The target was Killer protein, a small protein of 93 residues. The site in question was a mostly helical surface, with a positively charged patch beside a stretch of largely nonpolar side chains.

Target sequence: MAIVSFKHKGLKLFYTTGSTKAIRPDHVKKLRVILTALTSATTPDMLRAPAFKMHPLKGELTGYYSIWVNGNWRVTFRFIGTDVELVDYQDYH

The binder was a 90-residue minibinder that laid two helices against this surface.

Starting sequence: DDDEDEDDDEEFERLLKKLREFFREMREIARGGGGGEMPKKIYRKYEKAMKKFQKFLLKMNRLMAREDRREERRERRRRRRRRRRRKLDQ

Modelled complex:
Amino acid sequence: MAIVSFKHKGLKLFYTTGSTKAIRPDHVKKLRVILTALTSATTPDMLRAPAFKMHPLKGELTGYYSIWVNGNWRVTFRFIGTDVELVDYQDYH
Amino acid sequence: DDDEDEDDDEEFERLLKKLREFFREMREIARGGGGGEMPKKIYRKYEKAMKKFQKFLLKMNRLMAREDRREERRERRRRRRRRRRRKLDQ
Repeated sequence: MAIVSFKHKGLKLFYTTGSTKAIRPDHVKKLRVILTALTSATTPDMLRAPAFKMHPLKGELTGYYSIWVNGNWRVTFRFIGTDVELVDYQDYH
Repeated sequence: DDDEDEDDDEEFERLLKKLREFFREMREIARGGGGGEMPKKIYRKYEKAMKKFQKFLLKMNRLMAREDRREERRERRRRRRRRRRRKLDQ
């Protein structure tokens, strides 16, 4: 029940220091909620809140999940045991 | 105003604290059910906790949407000022 790695360095900096340098200001509160959930949950079922619109990814990202941030922006990640890894934050079109 | 923003920030911090407590409760419920399939009684406790959590997240989404509308108004004002300056420079 920890985040062990990030793909997005700006999100890692936000998580570790609170710096919003690479974070859109209108995403800060939602990302705090998402990161709190990712550090607390031990199963995907704990993350199936309607506001997250969480769903599994397919293709090259099989095994990953997507959580909705706002607009086209998503947080993606995968479980490794009860932990979360490879957390990314990106704009999907 | 700054006072309204500070009140929303304090409410948001309290909501984050509740979120952490909520996940702690859910982990304790799961531990009581063992590591395998959850009995129906434990699953119903989980389901009730998830419904309360979803209502909580909807409340947080409403607060975030309010902030998004404020930022959209600020951005529109910035765009109007830029358009006016471009016209004056022409």

Every structure and outcome described here was computed, and none was measured. Each variant carried replacements in the binder and was compared with the working design, the best one up to that point.

## Variant 1: D8E

Binder D8, in the first helix, only grazed target K29. Its replacement with glutamate was predicted to be tolerated, without benefit, and was not kept. The longer side chain still only brushed K29, so the extra reach apparently added no useful charge pairing.

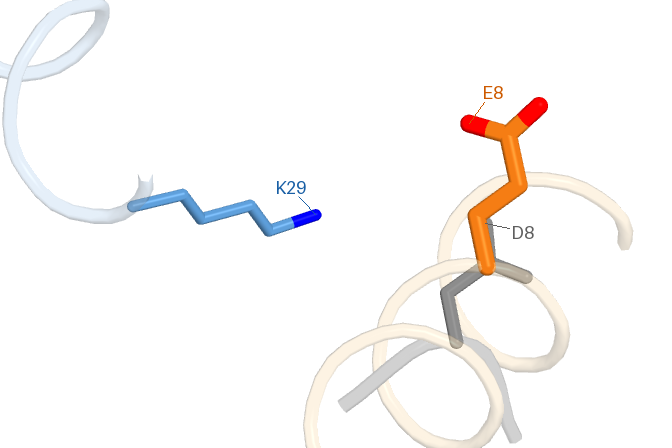
D8E beside target K29, with the old side chain in gray, the new one in orange and the target in blue. Each close-up shows one of several predicted models, with close polar atoms joined by dashes; the discussion ignores those that don't recur across predictions.

## Variant 2: L16K

L16, in the first helix, packed against target R32 and V33. Lysine here was expected to reduce affinity, and leucine stayed. No reliable pose emerged, but a positive charge would plausibly sit poorly between an arginine and a nonpolar valine.

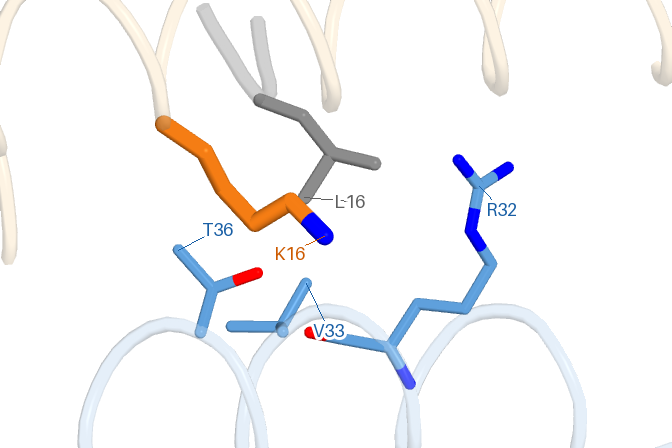
L16K laid onto the earlier design's pose, with target R32, V33 and T36.

## Variant 3: N61D

In the second helix, N61 made only glancing contact with target K30 and A51. Aspartate was expected to enhance affinity, and N61D entered the working design. D61 formed a salt bridge with K30. Aspartate is nearly the same size as asparagine, so the added negative charge was the likely source of the gain.

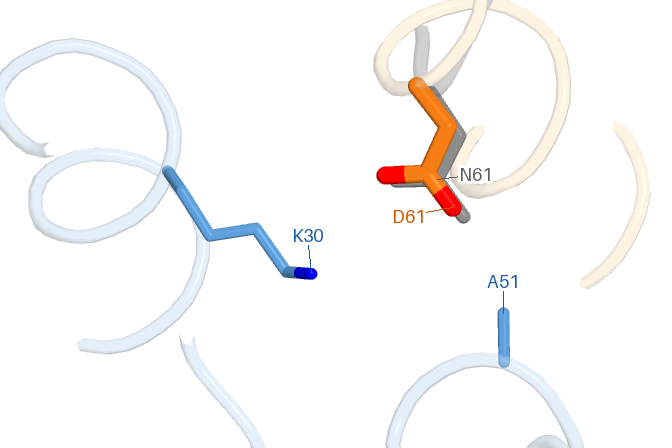
N61D with target K30 and A51.

## Variant 4: Q54F

Q54, in the second helix, rested on target P50 and hydrogen-bonded to the backbone of target A51. The phenylalanine variant underperformed in silico and was dropped. Its ring packed against both residues but could not make the hydrogen bond, suggesting that nonpolar contact was a poor substitute.

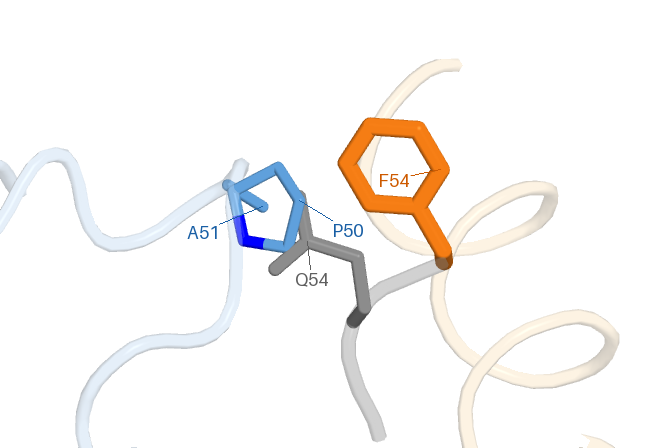
Q54F with target P50 and A51, the old binder laid onto the new pose.

## Variant 5: M38E

M38 lay in the loop between the binder's helices and had no lasting contact with the target. Glutamate was predicted to be advantageous and was carried forward. E38 also stayed clear of the target, although binder F53 gained packing against target L47. The contacts offered no direct explanation.

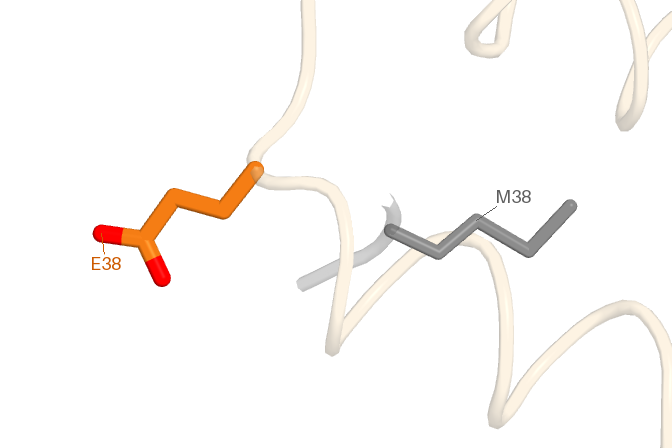
M38E, the old binder laid onto the new pose, with no target residue close enough to draw.

## Variant 6: A30R

Binder A30, in the first helix, lightly brushed target M46. Arginine was expected to leave affinity about unchanged, so alanine remained. The arginine formed a salt bridge with target D45, but exposure to water and the cost of ordering a flexible side chain may have cancelled the benefit.

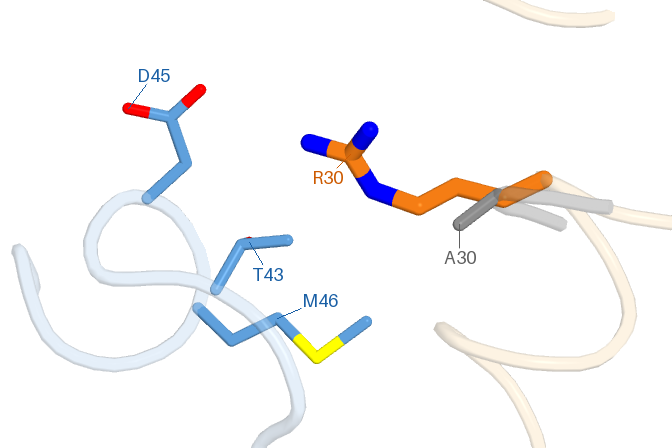
A30R with target T43, D45 and M46.

## Variant 7: Q54F

With M38E in place, binder Q54 packed against target P50 and A51 and still hydrogen-bonded to the A51 backbone. Phenylalanine was predicted to be strongly damaging and was not kept. This time the ring found no stable contact, so the loss of both packing and hydrogen bond probably contributed.

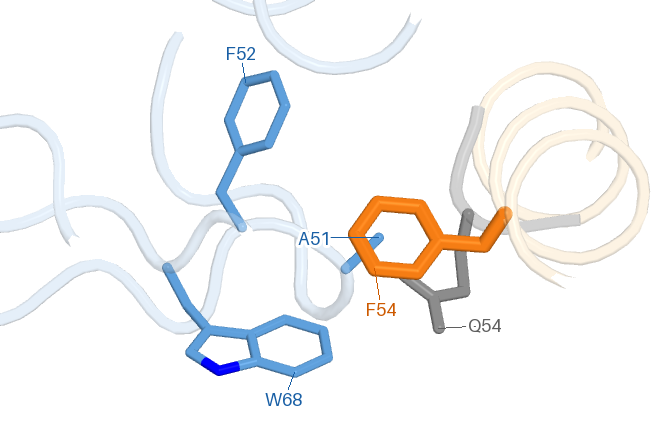
Q54F with target A51, F52 and W68, the old binder laid onto the new pose.

## Variant 8: E75H

E75 sat far along the second helix, without any persistent target contact. The histidine variant performed about level with the working design in silico and was set aside. H75 made no contact either, consistent with a position outside the interface.

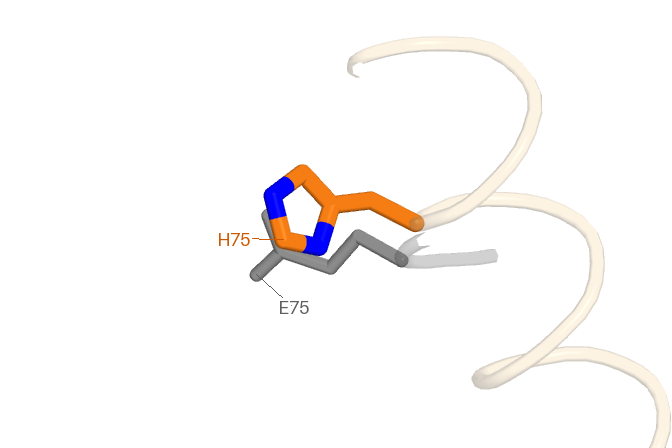
E75H, with no target residue close enough to draw.

## Variant 9: K48R+F53Y+E71Q

Of these three second-helix residues, only F53 engaged the target, packing against L47, A49 and F52. The variant outperformed the working design in silico by a wide margin, and all three replacements were adopted.

Y53 packed against target M46 and A49 and hydrogen-bonded to the M46 backbone, while binder R48 and Q71 stayed off the target. Tyrosine keeps an aromatic ring and adds a hydroxyl, which made it a plausible cause, but this variant alone could not separate the three.

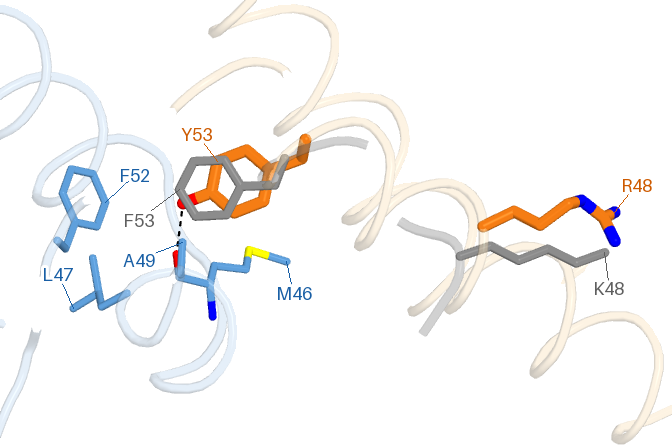
F53Y and K48R with target M46, L47, A49 and F52.

## Variant 10: L19I

L19, in the first helix, lay against target T36. Isoleucine was expected to reduce affinity sharply, and leucine was retained. I19 scarcely reached T36, and binder Y46, M50 and Y53 each lost some packing. Isoleucine branches closer to the backbone, so shape probably mattered here as well as hydrophobicity.

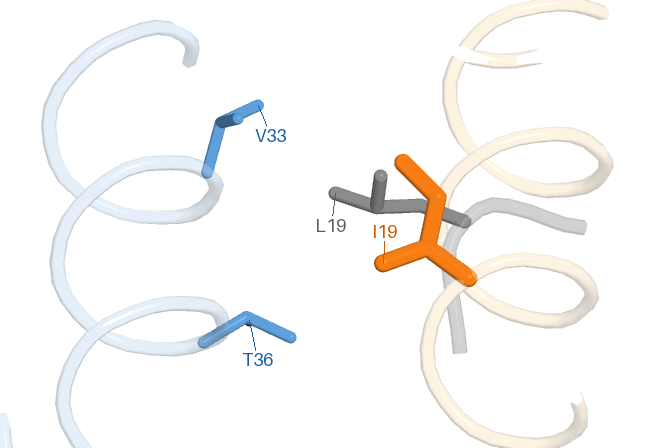
L19I with target V33 and T36.

## Variant 11: F23V

From the first helix, F23 spread across target A37, S40, A41 and M46. Valine was predicted to be severely damaging and was discarded. V23 kept only the S40 contact, and the pose shifted. The small side chain apparently could not fill the space the ring had occupied.

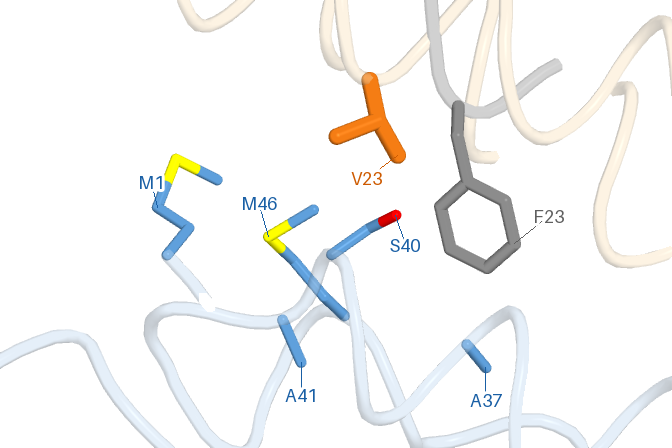
F23V with target M1, A37, S40, A41 and M46.

## Variant 12: A65R

A65, in the second helix, had no regular partner on the target. The arginine variant underperformed badly in silico and was not adopted. R65 found no partner either, but binder R70 now lay near target K29, and binder Y46 and M50 lost their packing against target M46. Charge repulsion may have contributed, though the evidence was indirect.

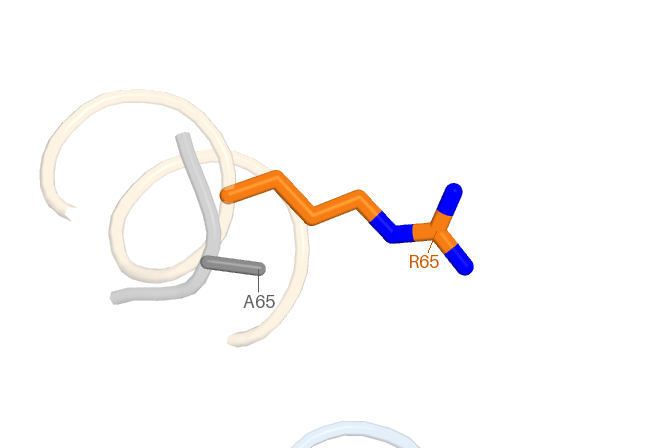
A65R, the old binder laid onto the new pose, with no target residue close enough to draw.

## Variant 13: E10R+L16M+F23V

In the first helix, E10 had no stable contact, L16 touched target V33, and F23 covered target A37, S40, A41 and M46. Together the replacements were expected to reduce affinity greatly, and none was kept. In a shifted pose, R10 remained free, M16 touched target R32 and V33, and V23 met target T39 and S40. F23V had been costly alone and could have accounted for this, leaving the other two unresolved.

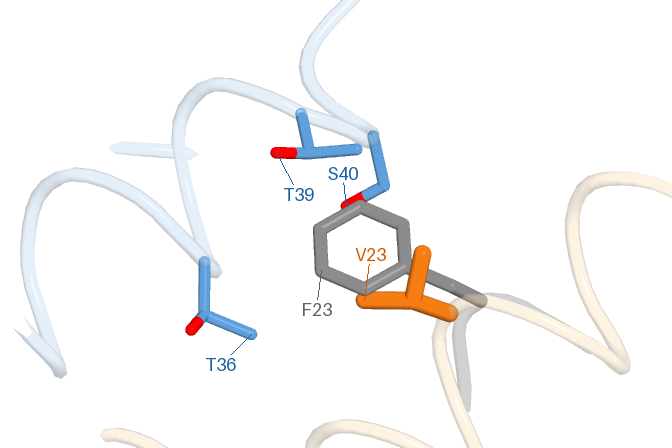
F23V with target T36, T39 and S40, the old binder laid onto the new pose.

## Variant 14: Y53F

Binder Y53 packed against target M46 and A49 and hydrogen-bonded to the M46 backbone. Returning it to phenylalanine was predicted to be highly damaging, so tyrosine stayed. F53 held on to A49 but lost both interactions with M46. Because only the hydroxyl was removed, this supported F53Y as a major source of the gain in variant 9.

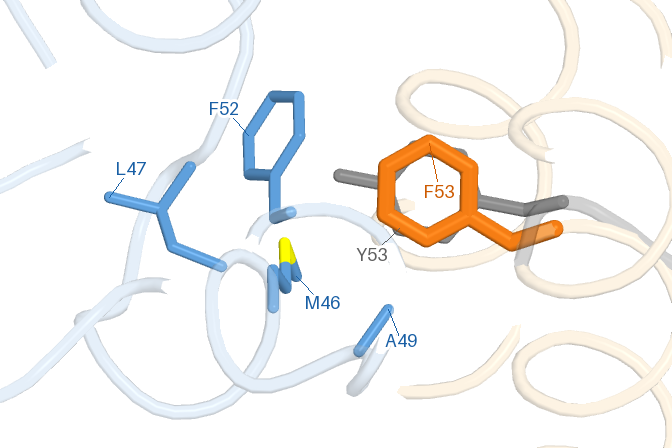
Y53F with target M46, L47, A49 and F52.

## Variant 15: F23V+M26Q+M64L

In the first helix, F23 covered target A37, S40, A41 and M46, and M26 also touched M46. In the second, M64 lay against target K29 and K30. The combination underperformed heavily in silico and was dropped. V23 touched only target S40, Q26 hydrogen-bonded to that serine, and L64 packed against target K29, K30 and V33. Uncovering target M46 probably hurt, though F23V alone might have explained the result.

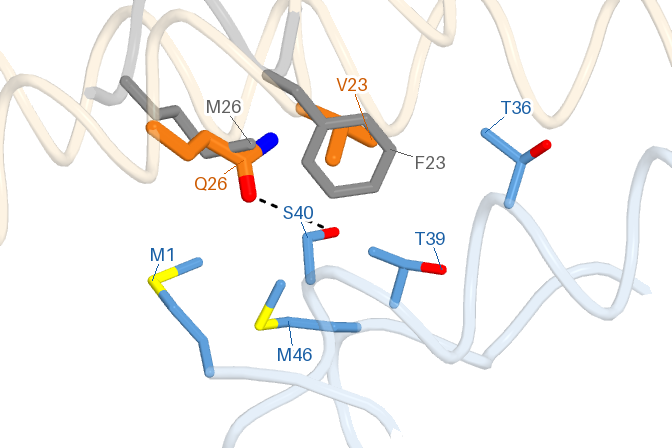
F23V and M26Q with target M1, T36, T39, S40 and M46, the old binder laid onto the new pose.

## Variant 16: D68A

Binder D68, in the second helix, sat near the similarly charged target D26. Alanine was predicted to be tolerated but brought no gain, and the working design stood. A68 made no lasting contact. Any relief from repulsion may have been offset by losses elsewhere, including the salt bridge from binder D9 to target K29.

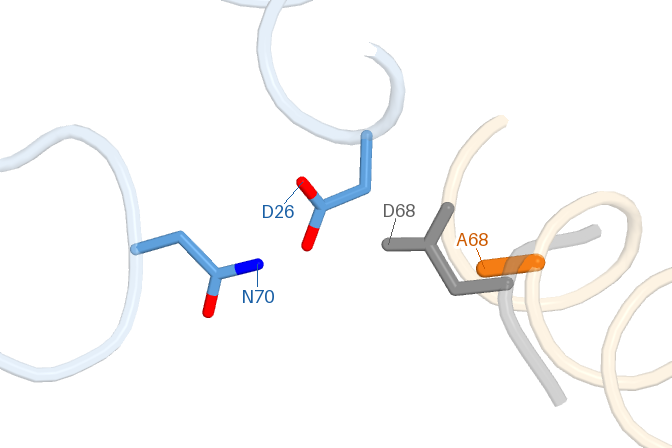
D68A with target D26 and N70.

## Variant 17: E13L

E13, in the first helix, formed a salt bridge with target R32. Leucine was expected to reduce affinity substantially and was rejected. L13 did not engage the target, and the binder shifted, suggesting that the charge pair had helped to position this helix.

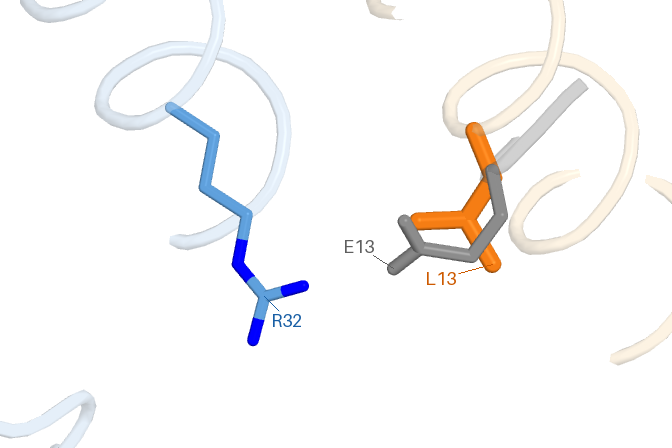
E13L with target R32.

## Variant 18: R27L+I29A+Q54F

In the first helix, R27 hydrogen-bonded to the backbone of target S40 and packed against target T42, while I29 had no stable contact. Binder Q54 rested on target A49 and P50. The set was predicted to be very damaging and was not kept.

L27 touched only target M1, A29 stayed free, and F54 packed against target R48, A49 and P50. Losing the hydrogen bond from R27 may have mattered, and Q54F had already underperformed alone, but the blame could not be divided.

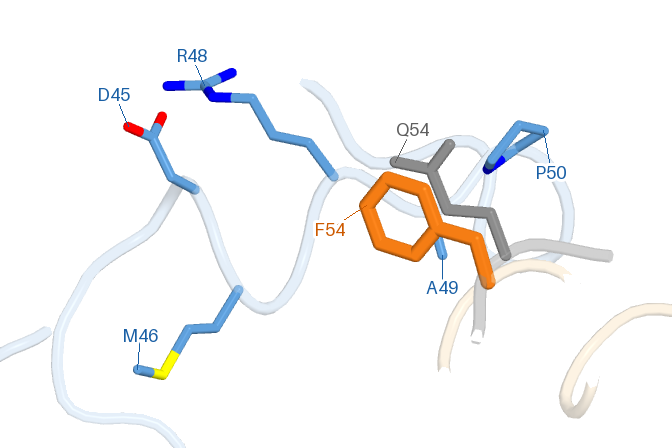
Q54F with target D45, M46, R48, A49 and P50.

## The final design

The best design was variant 9, which carried M38E+K48R+F53Y+N61D+E71Q relative to the start. It far outperformed the starting design in silico, and its interface was predicted with confidence.

Final sequence: DDDEDEDDDEEFERLLKKLREFFREMREIARGGGGGEEPKKIYRKYERAMKKYQKFLLKMDRLMAREDRRQERRERRRRRRRRRRRKLDQ

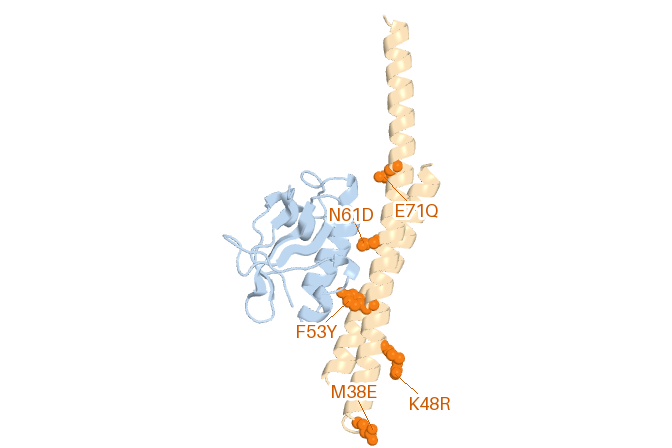
The final complex, with the target in pale blue, the binder in pale orange and the side chains that differ from the start as orange spheres.

## What the target wanted from a binder

Around target M46, the predictions favored large aromatic side chains: phenylalanine at binder position 23 for broad packing, and tyrosine at 53 to add a hydrogen bond to the target backbone. Along target V33 and T36, they favored leucines at binder positions 16 and 19. The positive patch was best met with acidic residues, binder E13 pairing with target R32 and binder D61 with target K30. Beside target P50, glutamine was preferred at binder position 54.

The predictions argued against lysine at binder position 16, isoleucine at 19, a side chain as small as valine at 23, phenylalanine at 53 or 54, arginine at 65, and exchanging the acid at 13 for leucine. Adding a salt bridge to target D45 or removing a like charge near target D26 brought no computed gain, so the value of a charge depended on where it sat.